Antibody substitutions at the surface of the toxin HicA

A tyrosine projecting from a helix marked the site studied on the bacterial toxin HicA, a surface otherwise rich in arginines and bordered by an acidic loop. The binder was an antibody Fv, with each chain numbered sequentially. All structures and effects on binding were computed rather than measured.

Target sequence: MSFNPLRQLLLRLGFEERVRGSHHIFRKDCVEELINLQRDGSKAKVYQVRQVRAMIVRYGHNNEG

Starting design: VH: EVQLVESGGNLVQPGGSLRLSCEVSGFTFRHYWMSWVRQAPGQGLEWLSIIFPSGLTYYAESVKDRFTISRPDSKNTLYLQMNSLRAEDTGTYFCARAARESPHELDVWGQGTTVTVSS VL: DIQMTQSPSSLSASVGDRVTITCQASQDISDDLNWYQQKPGKAPKLLIYGASNLATGVSSKFSGSGSGTHFTLTISSLQPEDIATYYCQQGSDEPISFGGGTKVEIK

The predicted pose of the binder on its target:
Amino acid sequence: MSFNPLRQLLLRLGFEERVRGSHHIFRKDCVEELINLQRDGSKAKVYQVRQVRAMIVRYGHNNEG
Amino acid sequence: EVQLVESGGNLVQPGGSLRLSCEVSGFTFRHYWMSWVRQAPGQGLEWLSIIFPSGLTYYAESVKDRFTISRPDSKNTLYLQMNSLRAEDTGTYFCARAARESPHELDVWGQGTTVTVSS
Amino acid sequence: DIQMTQSPSSLSASVGDRVTITCQASQDISDDLNWYQQKPGKAPKLLIYGASNLATGVSSKFSGSGSGTHFTLTISSLQPEDIATYYCQQGSDEPISFGGGTKVEIK
Repeated sequence: MSFNPLRQLLLRLGFEERVRGSHHIFRKDCVEELINLQRDGSKAKVYQVRQVRAMIVRYGHNNEG
Repeated sequence: EVQLVESGGNLVQPGGSLRLSCEVSGFTFRHYWMSWVRQAPGQGLEWLSIIFPSGLTYYAESVKDRFTISRPDSKNTLYLQMNSLRAEDTGTYFCARAARESPHELDVWGQGTTVTVSS
Repeated sequence: DIQMTQSPSSLSASVGDRVTITCQASQDISDDLNWYQQKPGKAPKLLIYGASNLATGVSSKFSGSGSGTHFTLTISSLQPEDIATYYCQQGSDEPISFGGGTKVEIK
């Protein structure tokens, strides 16, 4: 998955972004863990995509009640 | 003060099982990624597994399908269930906490618990 | 999977010497390289994260440099308390992996 669409997805979901070096750190009050994204060329890393997917499942489930 | 204390290491026969525990204190456990890392006698460090606050897990190929990492939220305890143990699983097992913003930066380590797999 | 090759595997140096340890990744890991110190009989301790940043409470005699595939750890003036094995570790992707270690001793 490309880095920019994933970053934009997190912003649309209401995460706040902070940049530290090559890392983009995303925080949202209702989410227990921080999300760490890093560019790998134009793509995001596999483990980061999986982390975001797991968060969406938890967050979407909690929000759709 | 941040502390990680491993326990459960023992002598076990090949094919046997052990469950290791890592009791944590001094930080909000549910916010942090946690890993297990082992070290065979006289050898280097080998990462084994990580568990995310979300419950997402990853395993090194050498232990995949035999080891299970878990972190029941109510217990401030990280576990490693080790099944089908082999002689090459002998070593010291460390639990480690990742830095708040970086899941692969292991900023706090326990002192380790020793597992011996021998006939 | 990303392989980390660390050199030398061991070294012996005099008190006061400048010591340099190298680590090479099998693919580009950007700045996702950490260094750990493990004293005999103890758990590892994080020294350097993100290639060049000192961990909290770590002496500035330790410094790290590099990016991409080639990294170095430097001890500016070796002392008896620095006797340890030093490990590099890539944090770029899973499975995360360590170098083979460099055992540092005093002559």

Initially, the heavy chain met target Glu32, Glu33 and Leu34, the helix bearing Tyr47, and the strand residues Arg18 and Arg20. The light chain reached target Ser22, His23, Gln38, Lys45 and Tyr47. Each round was compared with the current lead, the best design up to that point.

Once heavy-chain Leu56Trp/Ser102Ile/His104Ile and light-chain Ser92Tyr were introduced, predicted binding was neither tighter nor weaker. Ile102 packed against target Arg20 and His23, and Tyr92 reached target Asp40, but Ile104 largely withdrew from target Tyr47. Trp56 simply preserved the contact with target Arg50. Gains and losses may have cancelled, and the starting design remained the lead.

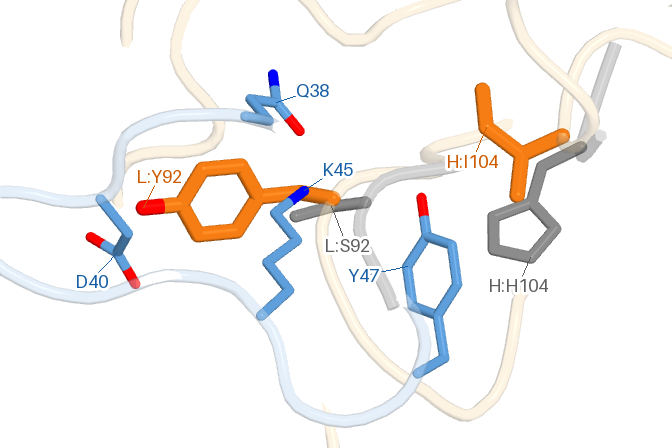
Light-chain Ser92Tyr and heavy-chain His104Ile near target Gln38, Asp40, Lys45 and Tyr47, with old side chains gray, new ones orange and target residues blue. Throughout, dashed lines are the polar contacts of just the one model drawn; the description keeps to bonds found in a majority of the models.

With heavy-chain Phe52Ile/His104Trp and light-chain Asp31Pro/Glu94Leu present, the modelled hold on the target loosened. The original residues had packed against target Gln51 and Tyr47 and hydrogen-bonded to target Ser22. The variant could not be placed reliably, leaving the cause unresolved, and was set aside.

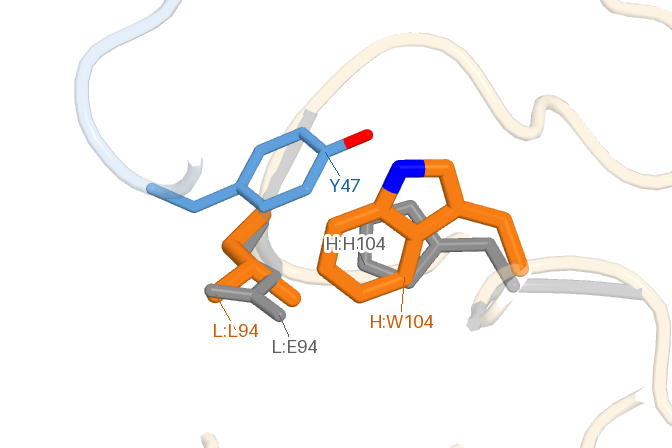
Heavy-chain His104Trp and light-chain Glu94Leu beside target Tyr47, overlaid on the earlier design's pose.

Predicted binding after light-chain Glu94Pro moved upward. Both residues lay against target Tyr47, but proline offered an uncharged ring, plausibly a better partner for an aromatic face, and may have stiffened CDR-L3. Elsewhere, heavy-chain framework Asp73 gained a salt bridge to target Arg58. This variant became the current lead.

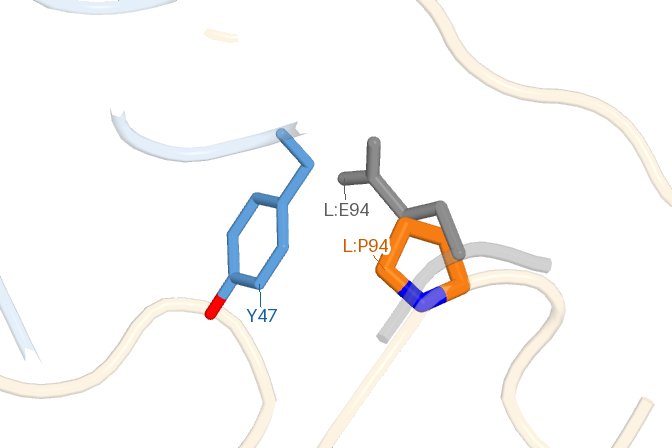
Light-chain Glu94Pro beside target Tyr47.

For heavy-chain Glu101Trp/Glu105Tyr with light-chain Tyr49Glu/Asp93Tyr, predicted affinity fell. The aromatic replacements removed the salt bridges from Glu101 to target Arg18 and Arg20, from Glu105 to Arg20, and from Asp93 to target Lys45. A new bridge from Glu49 to Arg20 apparently could not compensate on so basic a surface, and the lead was unchanged.

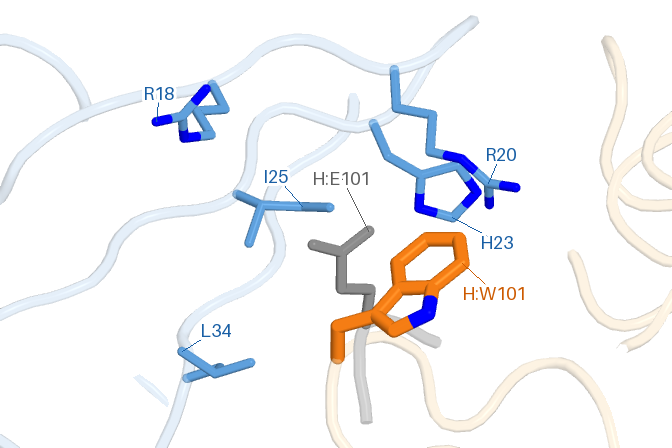
Heavy-chain Glu101Trp among target Arg18, Arg20, His23, Ile25 and Leu34.

Heavy-chain Gly55Leu/Ser102His with light-chain Asp32Asn held the predicted advantage over the current lead. Leu55, in CDR-H2, packed against target Arg58, which glycine had scarcely reached, while His102 remained peripheral. Asn32 kept the hydrogen bond to target Gln38 but gave up His23 and Lys45. The added packing may have outweighed those losses, although no substitution was isolated. All three were carried forward.

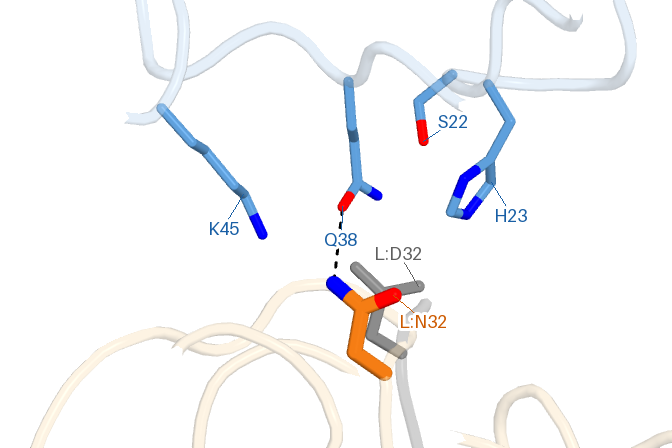
Light-chain Asp32Asn near target Ser22, His23, Gln38 and Lys45.

Once heavy-chain Trp33His/Arg100Lys was introduced, predicted binding was essentially unchanged. The smaller His33 lost the tryptophan's hydrogen bond to target Glu33 and most of its packing on Leu34. Lys100 still lay against target Leu34 but no longer bonded to the Glu32 backbone. The lost contacts seemed dispensable, and the lead was retained.

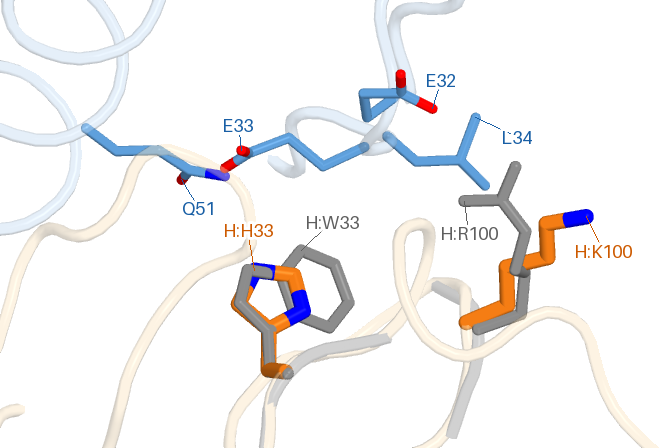
Heavy-chain Trp33His/Arg100Lys near target Glu32, Glu33, Leu34 and Gln51.

With heavy-chain His31Ile and light-chain Asp31Asn present, the modelled hold loosened greatly. Ile31 still touched target Glu32 but could not reproduce the histidine's hydrogen bonds, and Asn31 lost those that aspartate had made to target His23 and Gln38. Polar anchoring thus weakened on both chains, either of which might explain the decline. Neither substitution was kept.

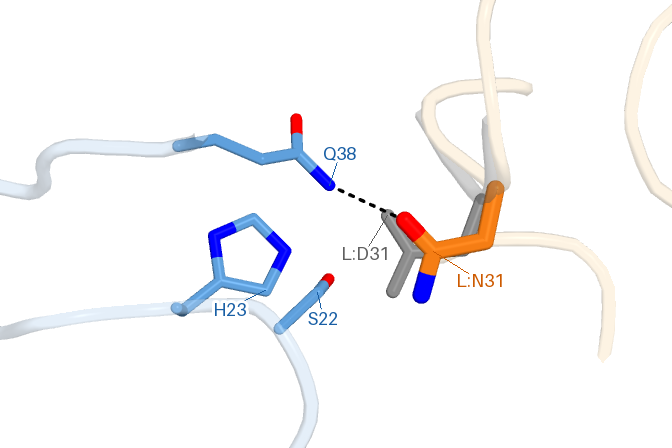
Light-chain Asp31Asn near target Ser22, His23 and Gln38.

Predicted binding after heavy-chain Arg30Asn moved neither up nor down. The shorter, neutral side chain gave up a salt bridge and packing with target Glu32, while heavy-chain Ser54 gained contact with target Arg58. The bridge therefore appeared inessential in this design, though the lead kept its arginine.

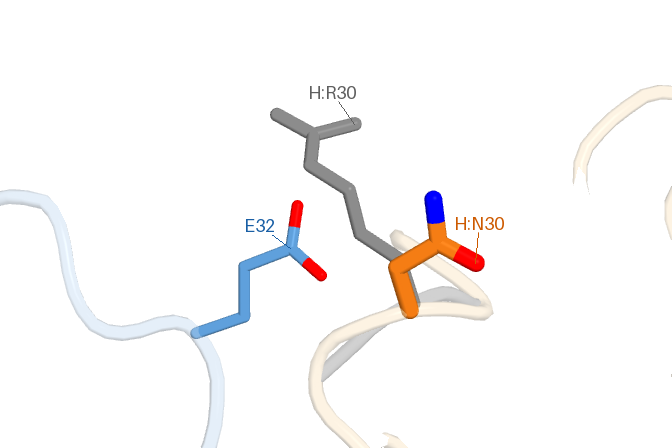
Heavy-chain Arg30Asn beside target Glu32.

For heavy-chain Phe52Trp/Pro103Val, predicted affinity fell. Trp52 packed against target Tyr47 and Gln51 as phenylalanine had, and position 103 remained marginal. However, heavy-chain Trp33 lost target Glu33 and Leu34, while new contacts formed elsewhere. A larger ring or a looser CDR-H3 may have shifted the fit, but the contacts gave no clear explanation. The lead stood.

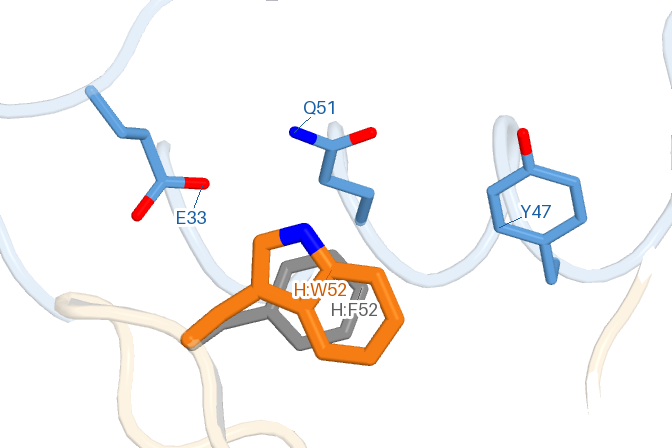
Heavy-chain Phe52Trp near target Glu33, Tyr47 and Gln51.

Heavy-chain Arg30Asn/Leu56His/Glu101Gln/His102Gln left a large predicted advantage with the current lead. Gln101 preserved the backbone hydrogen bond to target Asn36 but exchanged the salt bridges to Arg18 and Arg20 for a neutral bond to Arg20. His56 lost target Gln51, and Gln102 stayed peripheral. Since Arg30Asn alone had been tolerated, the missing negative charge was a plausible, though unproven, cause.

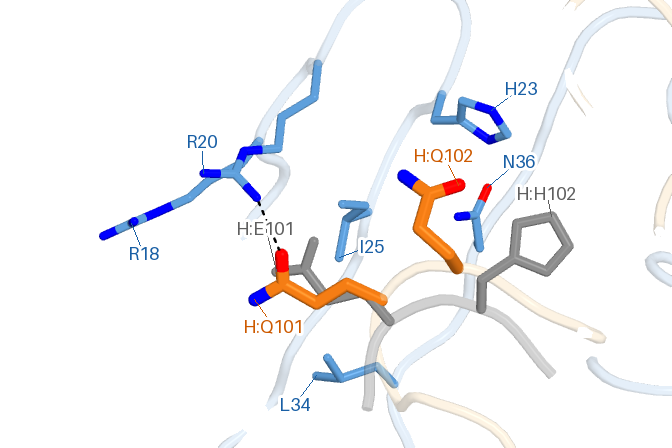
Heavy-chain Glu101Gln/His102Gln near target Arg18, Arg20, His23, Ile25, Leu34 and Asn36.

Once heavy-chain Pro53Arg/Leu56Tyr and light-chain Ser92Tyr were introduced, predicted binding became far weaker. Pro53 had rested on target Glu33, Leu56 on Arg50 and Gln51, and Ser92 had bonded to Lys45. No dependable pose emerged, and the variant was discarded. The first round had tolerated Tyr92 and an aromatic residue at 56, which cast suspicion on Arg53.

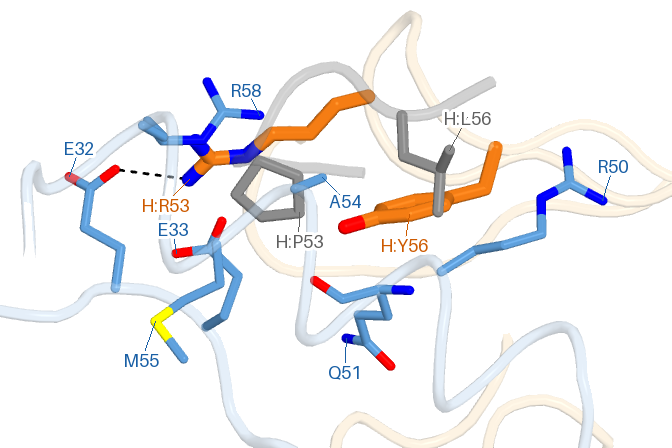
Heavy-chain Pro53Arg/Leu56Tyr near target Glu32, Glu33, Arg50, Gln51 and Arg58.

With heavy-chain Ser54Asn/Leu55Phe and light-chain Ser30Glu/Ser92Thr present, the modelled hold loosened sharply. The three serines had hydrogen-bonded to target Glu33, Gln38 and Lys45, respectively, and Leu55 had packed against Arg58. Every replacement was larger, so crowding was possible, but the uncertain pose prevented attribution. The lead was unchanged.

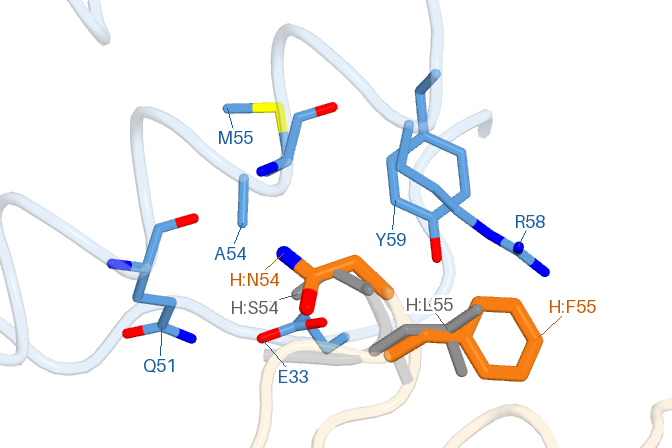
Heavy-chain Ser54Asn/Leu55Phe near target Glu33, Ala54 and Arg58, overlaid on the earlier design's pose.

Predicted binding after heavy-chain Pro53Glu moved steeply downward. The proline had packed against target Glu33, and without it no convincing complex was modelled. Repulsion between glutamates was possible, but the arginine variant had also fared badly, suggesting a need for proline's compact shape or its restraint of CDR-H2. Pro53 was retained.

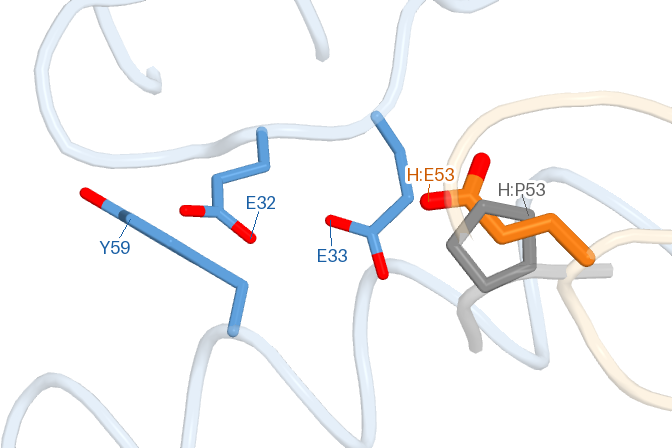
Heavy-chain Pro53Glu near target Glu32, Glu33 and Tyr59.

For heavy-chain Ser54Arg/Glu101Phe with light-chain Asn32His, predicted affinity fell markedly. The substitutions removed the serine bonded to target Glu33, the carboxylate paired with Arg18 and Arg20, and the amide bonded to Gln38. With no trustworthy pose, their effects could not be separated, and the lead stood.

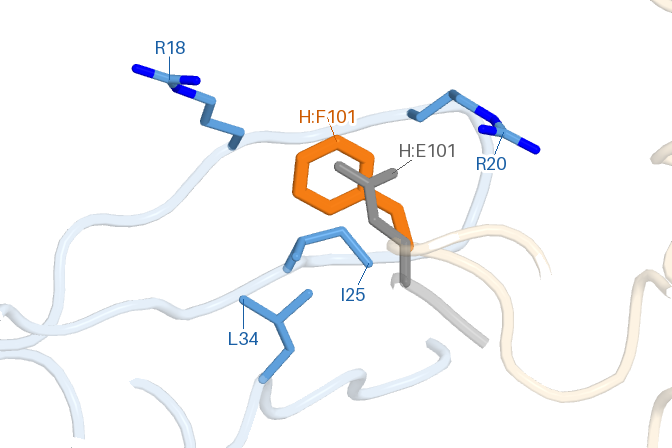
Heavy-chain Glu101Phe near target Arg18, Arg20, Ile25 and Leu34.

Heavy-chain Trp33Lys with light-chain Ser30Asp held the predicted advantage over the current lead. Lys33 made no persistent contact, again suggesting that the tryptophan's interactions with target Glu33 and Leu34 were expendable. Asp30 bonded to target Ser22 instead of Gln38, while heavy-chain Pro103 and light-chain Asp31 settled against target His23. This rearrangement may have improved the fit, and both substitutions were adopted.

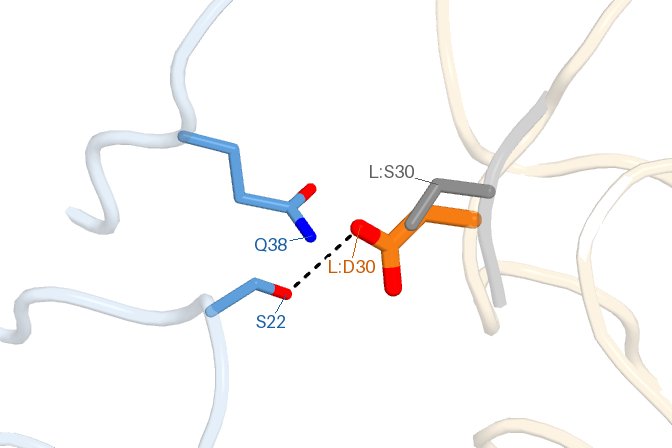
Light-chain Ser30Asp near target Ser22 and Gln38.

Once heavy-chain His31Arg/His102Gln/His104Phe/Glu105Thr was introduced, predicted binding became tighter. Arg31 added a salt bridge to target Glu32, and Phe104 kept the packing on target Tyr47 without histidine's hydrogen bond. Gln102 and Thr105 made little or no contact. The new charge pair was a plausible contributor, despite heavy-chain Arg100 now lying near the like-charged target Arg27. All four were carried forward.

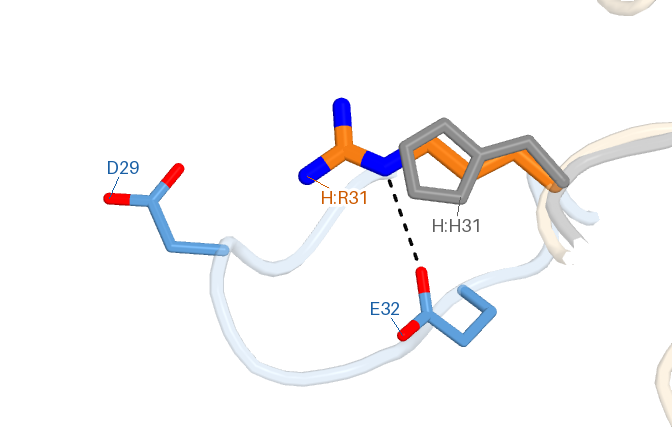
Heavy-chain His31Arg near target Asp29 and Glu32.

This variant was the best overall, with a confidently modelled interface and far better predicted binding than the starting design.

Final design: VH: EVQLVESGGNLVQPGGSLRLSCEVSGFTFRRYKMSWVRQAPGQGLEWLSIIFPSLLTYYAESVKDRFTISRPDSKNTLYLQMNSLRAEDTGTYFCARAAREQPFTLDVWGQGTTVTVSS VL: DIQMTQSPSSLSASVGDRVTITCQASQDIDDNLNWYQQKPGKAPKLLIYGASNLATGVSSKFSGSGSGTHFTLTISSLQPEDIATYYCQQGSDPPISFGGGTKVEIK

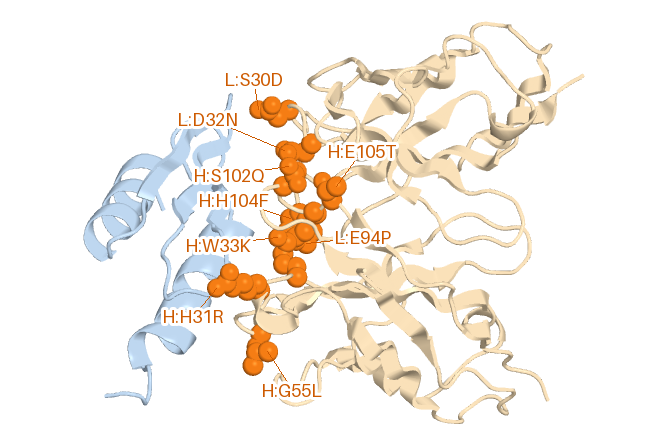
The final complex, with the target pale blue, the binder pale orange and side chains that differ from the start as orange spheres.

Taken together, the predictions favored acidic residues facing the target's basic surface, notably heavy-chain Glu101 at Arg18, Arg20 and Arg27, and light-chain Asp93 at Lys45. Target Tyr47 suited uncharged rings, as in light-chain Pro94 and heavy-chain Phe104. Target Glu32 suited a hydrogen-bond donor or positive charge at heavy-chain 31. Along target Glu33 and the helix, the preferred heavy-chain arrangement was Phe52, compact Pro53 and Ser54, and leucines at 55 and 56. Small polar side chains at light-chain 30 to 32 served target Ser22, His23 and Gln38.

The predictions most clearly disfavored replacing heavy-chain Pro53. They also argued against neutralizing heavy-chain Glu101, enlarging heavy-chain Ser54, or changing heavy-chain Phe52 or light-chain Asp31, although those changes were only ever tested alongside others.